# Side-chain changes in a minibinder against a germin-like protein

The target was a germin-like protein from the lamiids, a group of flowering plants.

Target sequence: MYGLNTLGVSLVRADFEPKGLIPLHTHPRATELITVLEGTIYAGFLLPAENIFKSRLFSKILKPGDVFVVPQGLVHFQYNVGRTNATILASFNSQNSGFVMIPNIIFASDPPILDDVLAKGFQLNKKVIQQLRKKFA

The starting binder, 67 residues long: GRVRILLDIRNRNGRWRFTVIVTYKPSPNTDEPEVIVLRASSLEEAFRLLQALAEAAGSEVRIRVRA

The site comprised a target strand running through V12, R13, A14, D15 and F16, the adjoining stretch from E17 to P23, and a loop from Q95 to M101. The binder met it mainly with its helix and its second and fourth strands. All structures and binding outcomes here were computational predictions, not assay results. Each mutant was made from the running best, initially the starting binder.

## R64→I and V65→N

Binder R64 only grazed target D15, whereas V65 paired its backbone with target D15 and E17 and packed against F16, G20, L21 and I22. Predicted binding went down relative to the running best. No reliable pose emerged, but polar asparagine plausibly suited the valine's largely nonpolar surroundings poorly. Neither change was kept.

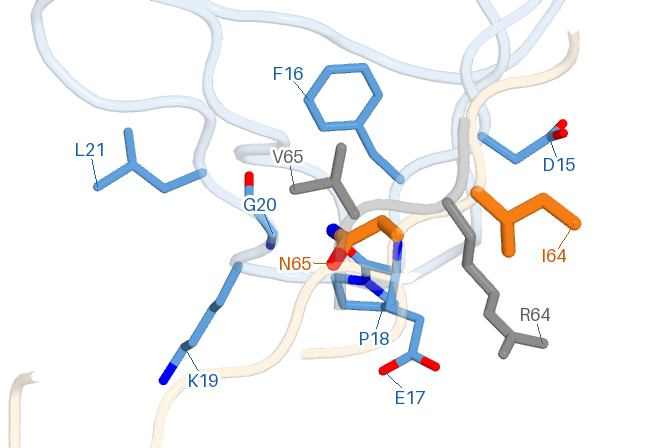
V65→N and R64→I laid onto the earlier design's pose, with old side chains gray, new ones orange and target residues D15 to L21 blue. The close-ups each come from a single predicted structure, whose polar contacts are dashed; a bond that most other predictions lack is treated as absent in the text.

## E44→K and R62→Y

On the binder's helix, E44 formed a salt bridge with target R29 and touched G98; on its fourth strand, R62 lay against the similarly charged target R13. After these changes, the binder showed a predicted loss in affinity and was set aside. Its placement was uncertain, though lysine may have turned attraction to target R29 into repulsion.

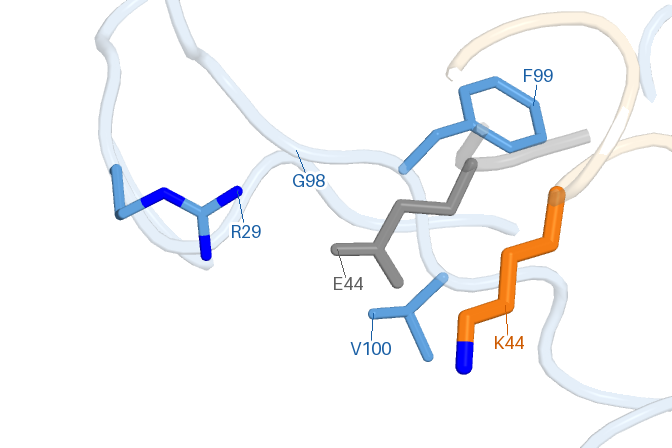
E44→K beside target R29, G98 and F99.

## F47→M, E55→A, I63→M and A67→G

Binder F47 rested on target F92 and F99, and E55 touched target N5 and hydrogen-bonded to Q95. Binder I63 covered target V12 and A14 while pairing with R13 and D15, and the backbone of binder A67 bonded to target E17. With the four changes introduced, computed affinity fell. The discarded mutant had no dependable pose, and no single change could be blamed.

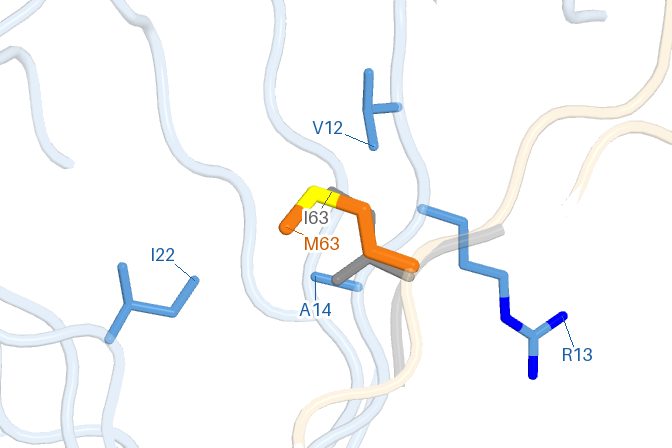
I63→M with target V12, R13, A14 and I22.

## A54→V, E55→D, R62→L and I63→N

Binder A54 brushed target L11, E55 bonded to target Q95, and R62 and I63 lay along the target strand. Predicted affinity was diminished versus the running best, which stayed in place. The complex was not modelled with confidence. Asparagine may have been too polar for target V12 and A14, or aspartate too short to reach Q95.

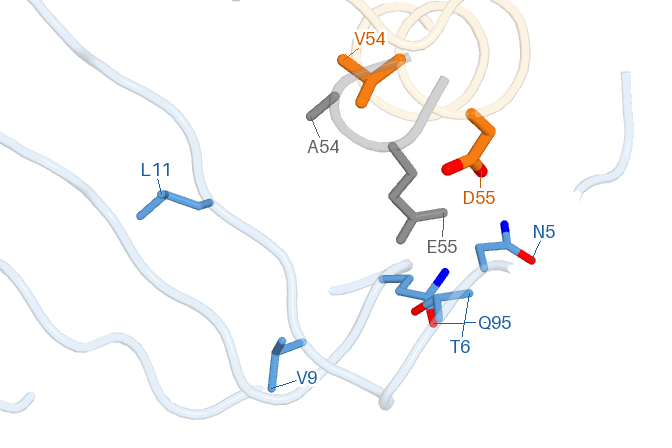
E55→D and A54→V laid onto the earlier design's pose, near target N5, L11 and Q95.

## F47→N, Q51→F, E55→L and R62→V

Binder Q51 hydrogen-bonded to target S10 and S97, while F47 met the target's F92 and F99, E55 its N5 and Q95, and R62 its R13. As a result of these changes, modelled affinity was lost relative to the running best, and none was kept. No clear pose was found; removing an aromatic ring and hydrogen-bonding groups together probably left the helix mismatched to the target.

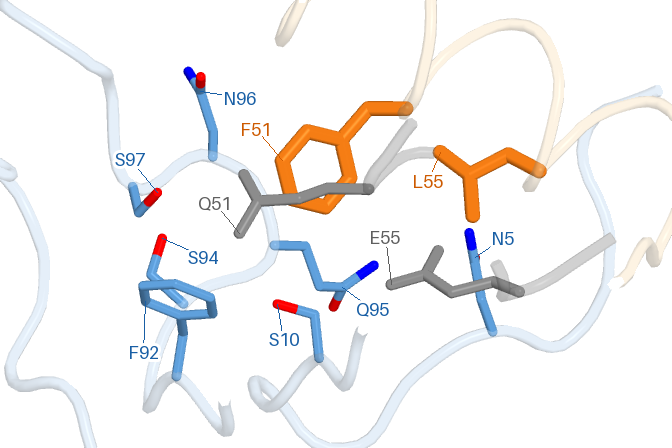
Q51→F and E55→L laid onto the earlier design's pose, near target S10, Q95 and S97.

## R15→S and R48→T

Binder R15 skimmed target K135 and A137, and binder R48 leaned on target N96. With both replaced, the binder was predicted to grip the target about the same, so the starting design remained the running best. The serine just reached target K135, the threonine just reached N96, and binder E55 stopped packing against target N5. Both arginines appeared dispensable in this design.

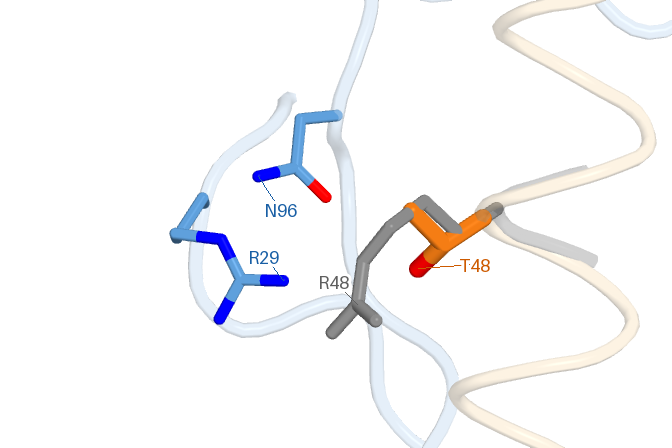
R48→T near target R29 and N96.

## E55→Q, V61→G, R62→M and R64→K

Binder E55 engaged target N5 and Q95, R62 abutted target R13, and V61 and R64 lightly touched the target strand. Computed binding was down, and the changes were dropped. Without a trustworthy pose the cause stayed open, although glycine may have loosened the loop leading into the binder's fourth strand.

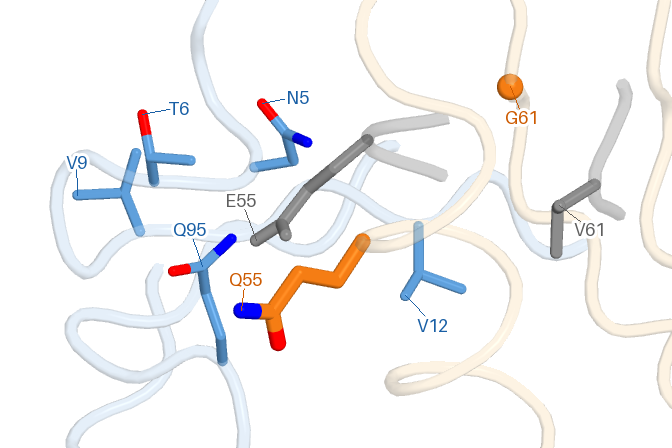
E55→Q and V61→G with target N5, V12 and Q95.

## E44→D, V61→M and R62→Q

Binder E44 held the salt bridge to target R29, V61 grazed target V12 and R13, and R62 sat beside that same target arginine. After these changes, the binder showed a predicted gain in affinity and became the running best.

Binder D44 gave up the salt bridge but packed against target F99 and hydrogen-bonded to its backbone. Binder M61 rested on target V12 and paired with the R13 backbone, while binder Q62 barely met R13. Elsewhere, binder F47 left target F92, and Q51 exchanged bonds to target S10 and the S97 backbone for one to the Q95 backbone. The new backbone bonds and relief of charge repulsion may all have helped, although replacing R62 had not rescued earlier mutants.

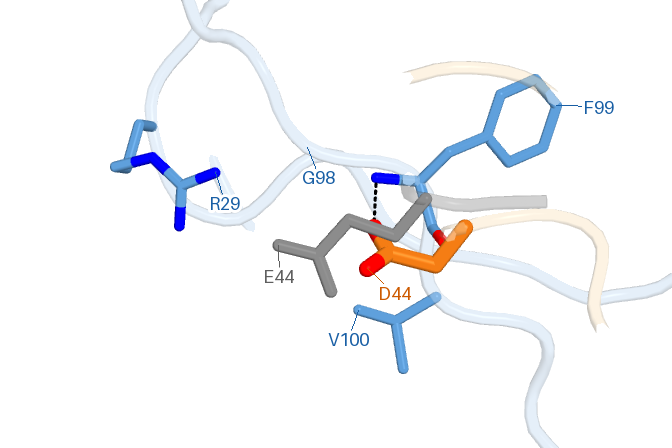
E44→D with target R29, G98, F99 and V100.

## F47→W, S59→A, E60→F and A67→N

Binder F47 now lay on target V12 and F99, the A67 backbone bonded to target E17, and binder S59 and E60 made no lasting contact. With the changes introduced, predicted affinity rose, and all four were carried forward.

Binder W47 spanned target V12, F92, G98 and F99 and hydrogen-bonded to S97, while N67 bonded to the backbone of target P18. Binder positions 59 and 60 stayed unengaged. Binder R48 no longer crowded the positive target R29, and R66 lost its salt bridge to target E17. Tryptophan, with its broader ring and hydrogen-bond donor, offered a plausible explanation, but was not tested alone.

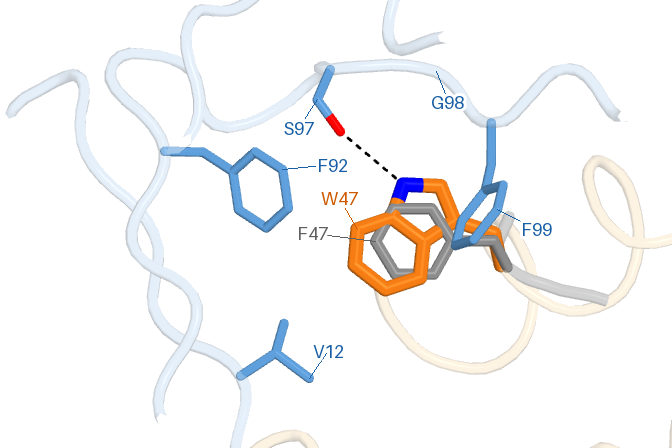
F47→W among target V12, F92, S97, G98 and F99.

## R66→K and N67→L

At the binder's C terminus, R66 lay against target E17 and N67 bonded to target P18. With these changes, the binder was expected to grip the target far worse, and neither was adopted. No pose was convincing. Leucine's inability to form side-chain hydrogen bonds may have mattered beside this polar loop.

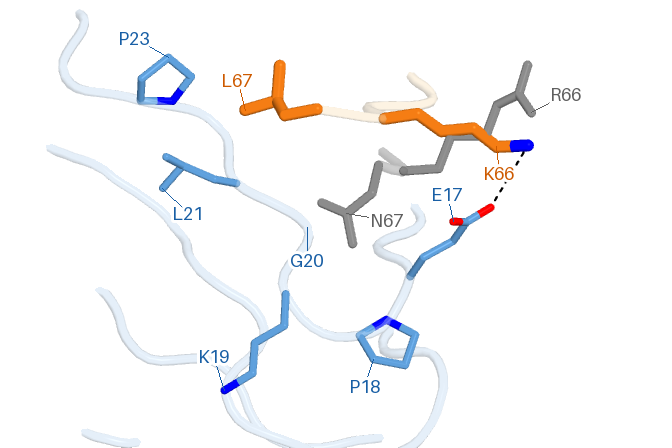
N67→L and R66→K near target E17, P18 and K19.

## D44→L, R66→W and N67→Q

Binder D44 bonded to the backbone of target F99, while binder R66 and N67 met target E17 and P18. Predicted binding went sharply down, leaving the running best unchanged. The mutant could not be placed reliably; loss of the aspartate's hydrogen bonding or added bulk at the terminus could have been responsible.

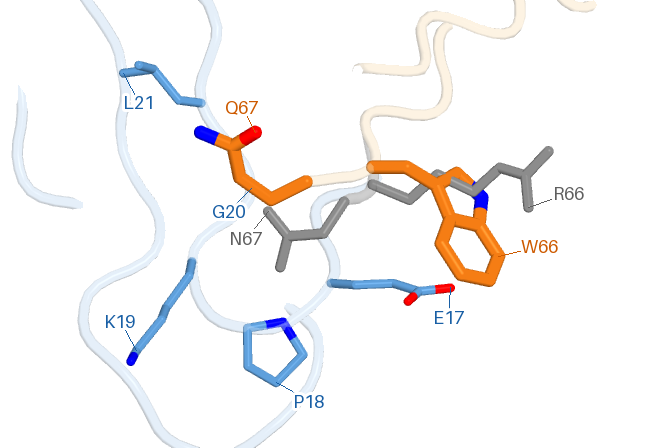
N67→Q and R66→W beside target E17 to L21.

## S42→T and L53→K

Neither binder S42, in the loop before the helix, nor L53, within it, contacted the target consistently. After these changes, the binder showed a large predicted gain in affinity and became the running best.

Binder T42 only brushed target N104, and binder K53 made no steady contact. Binder N67 traded its bond to target P18 for one from its own backbone to target E17. These small shifts did not explain the size of the gain; an effect on the binder's own fold or surface was possible.

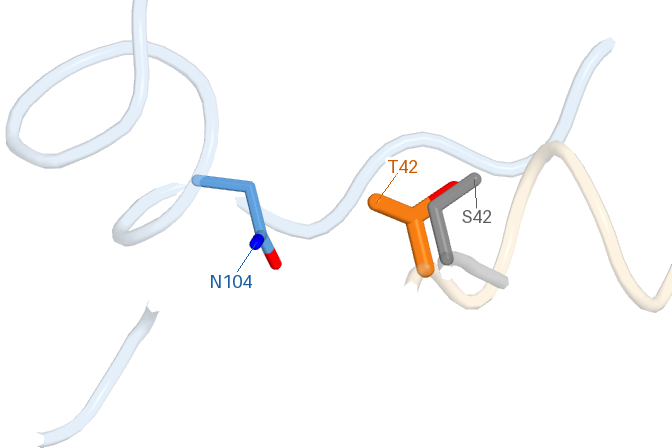
S42→T near target N104.

## W16→F, T19→P and A52→E

Binder W16, on the second strand, covered target L21, P23 and M101; binder T19 and A52 had no stable partner on the target. With these changes introduced, computed affinity fell steeply, and the mutant was discarded. Its pose was unresolved. The smaller ring may have covered less surface, and proline, lacking a backbone NH, may have disrupted the strand.

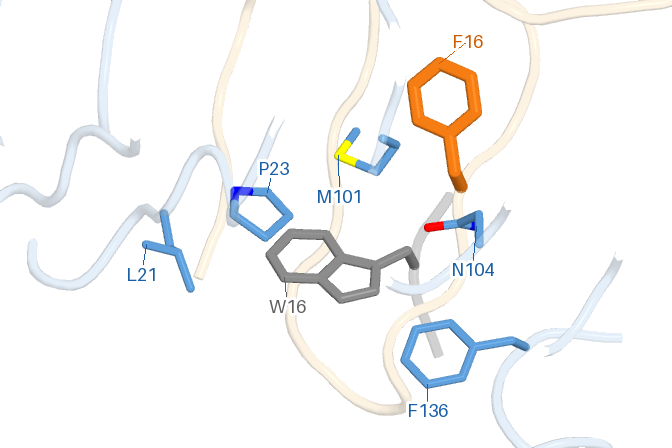
W16→F with target L21, P23 and M101.

## W16→F and I63→M

Binder W16 bridged target L21, P23 and M101, and binder I63 sat over target V12 and A14. Predicted affinity was greatly diminished versus the running best, which was retained.

Binder F16 packed against target P23 alone, whereas M63 preserved the isoleucine's contacts. Binder D44 lost its backbone pairing with target F99, and N67 regained its bond to target P18. Reduced coverage at position 16 was the most visible candidate, though a cost from methionine could not be excluded.

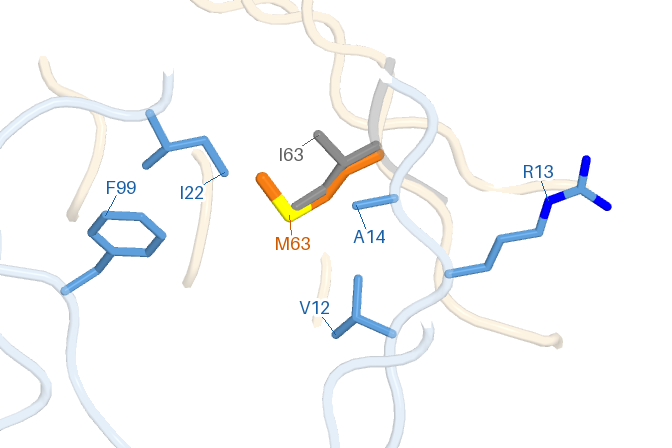
I63→M beside target V12, A14, I22 and F99.

## L43→M, W47→Y, Q62→L and V65→Y

Binder L43 packed against target F99 and M101, W47 covered the patch around target F92, Q62 skimmed the target strand, and V65 nestled against target F16 and G20 to I22. As a result of these changes, much predicted affinity was lost, and none was kept. No credible pose remained. Tyrosine may have been too large at position 65 and a poor substitute for tryptophan at 47.

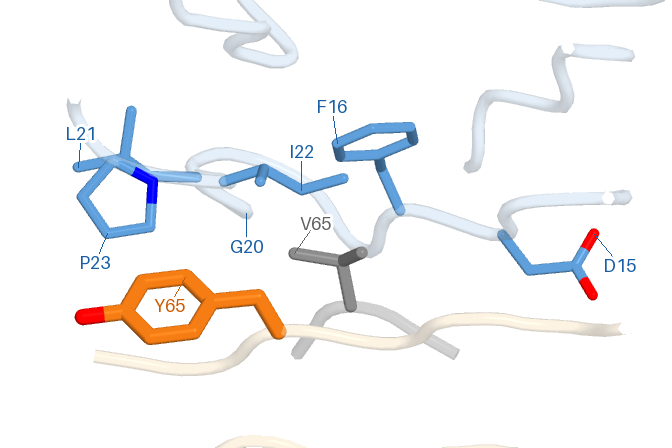
V65→Y among target F16, G20, L21 and I22.

## I63→Y and V65→Y

Binder I63 and V65 paired with the target backbone at R13, D15 and E17, their side chains facing mostly nonpolar residues. With two tyrosines there, the binder was predicted to grip the target far worse and was not pursued. Although the pose was indeterminate, the bulky rings may have held the strands too far apart to pair.

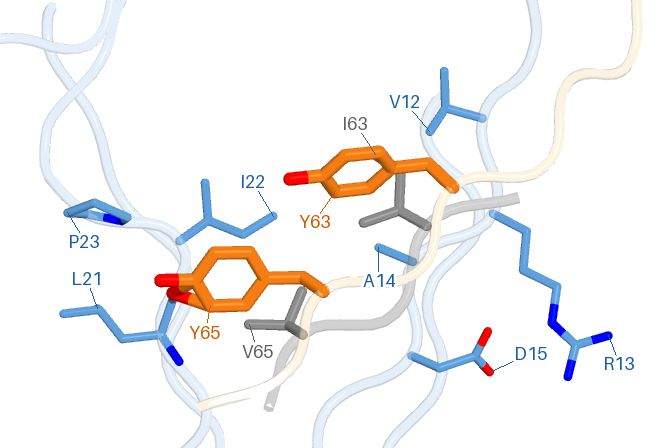
V65→Y and I63→Y along target V12 to D15 and L21 to P23.

## W16→Q, Q62→E and I63→M

Binder W16 lay across target L21, P23 and M101, Q62 lightly touched target V12 and R13, and I63 adjoined the target strand. Modelled binding was far down, so the running best stood. No bound arrangement was well supported, but glutamine probably could not replace the tryptophan's broad nonpolar face.

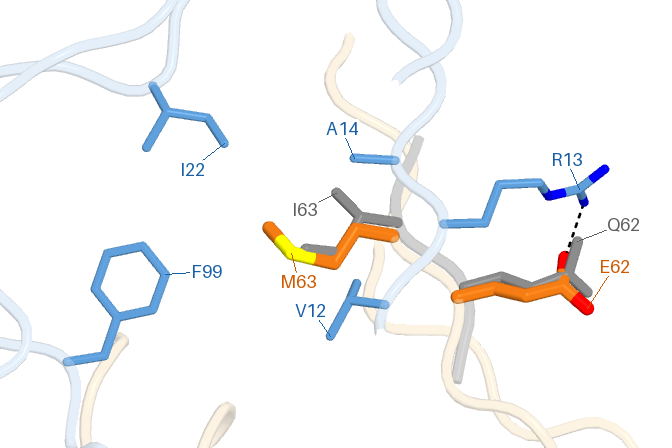
I63→M and Q62→E with target V12, R13 and A14.

## I9→V, D44→S and I63→M

Binder I9 grazed target L21 and I22, D44 bonded to target F99 and packed against it and V100, and I63 covered target V12 and A14. After these changes, the binder showed a large predicted loss in affinity and was rejected.

Binder V9 had no steady contact, and S44 kept only a hydrogen bond to the target F99 backbone. Binder M63 again preserved the earlier contacts, while W16 came off target L21. A looser hold around target F99 and L21 may have accounted for the decline.

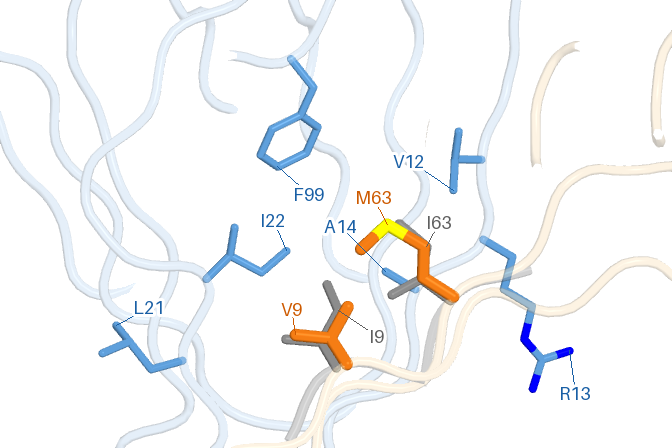
I63→M and I9→V near target V12, A14, L21 and I22.

## The final design and what the predictions favor

The best design overall was the mutant that introduced S42→T and L53→K, which also inherited E44→D, F47→W, S59→A, E60→F, V61→M, R62→Q and A67→N. It was predicted to bind far better than the starting binder, with a confidently modelled interface.

Final sequence: GRVRILLDIRNRNGRWRFTVIVTYKPSPNTDEPEVIVLRASTLDEAWRLLQAKAEAAGAFMQIRVRN

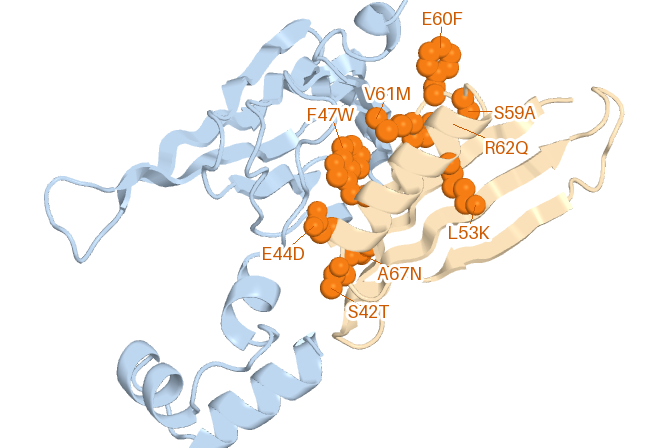
The whole final complex, with the target pale blue, the binder pale orange and side chains that differ from the start as orange spheres.

Because every mutant combined changes, preferences at individual positions remained inferences. The predictions favored a binder that paired its backbone with target R13, D15 and E17, using methionine at binder position 61 and compact, branched nonpolar residues at 63 and 65. Neutral glutamine at 62 suited the neighborhood of target R13. On the helix, they favored leucine at 43, aspartate at 44 and tryptophan at 47 around target F99, with glutamine at 51 bonding to target Q95. Tryptophan at 16 covered target L21, P23 and M101, and arginine and asparagine at 66 and 67 met target E17. Threonine at 42 and lysine at 53 were favored together, for unclear reasons.

The predictions disfavored combinations that put asparagine or tyrosine at binder positions 63 or 65, put methionine at 63, shrank the side chain at 16, or replaced D44 or the terminal R66 and N67.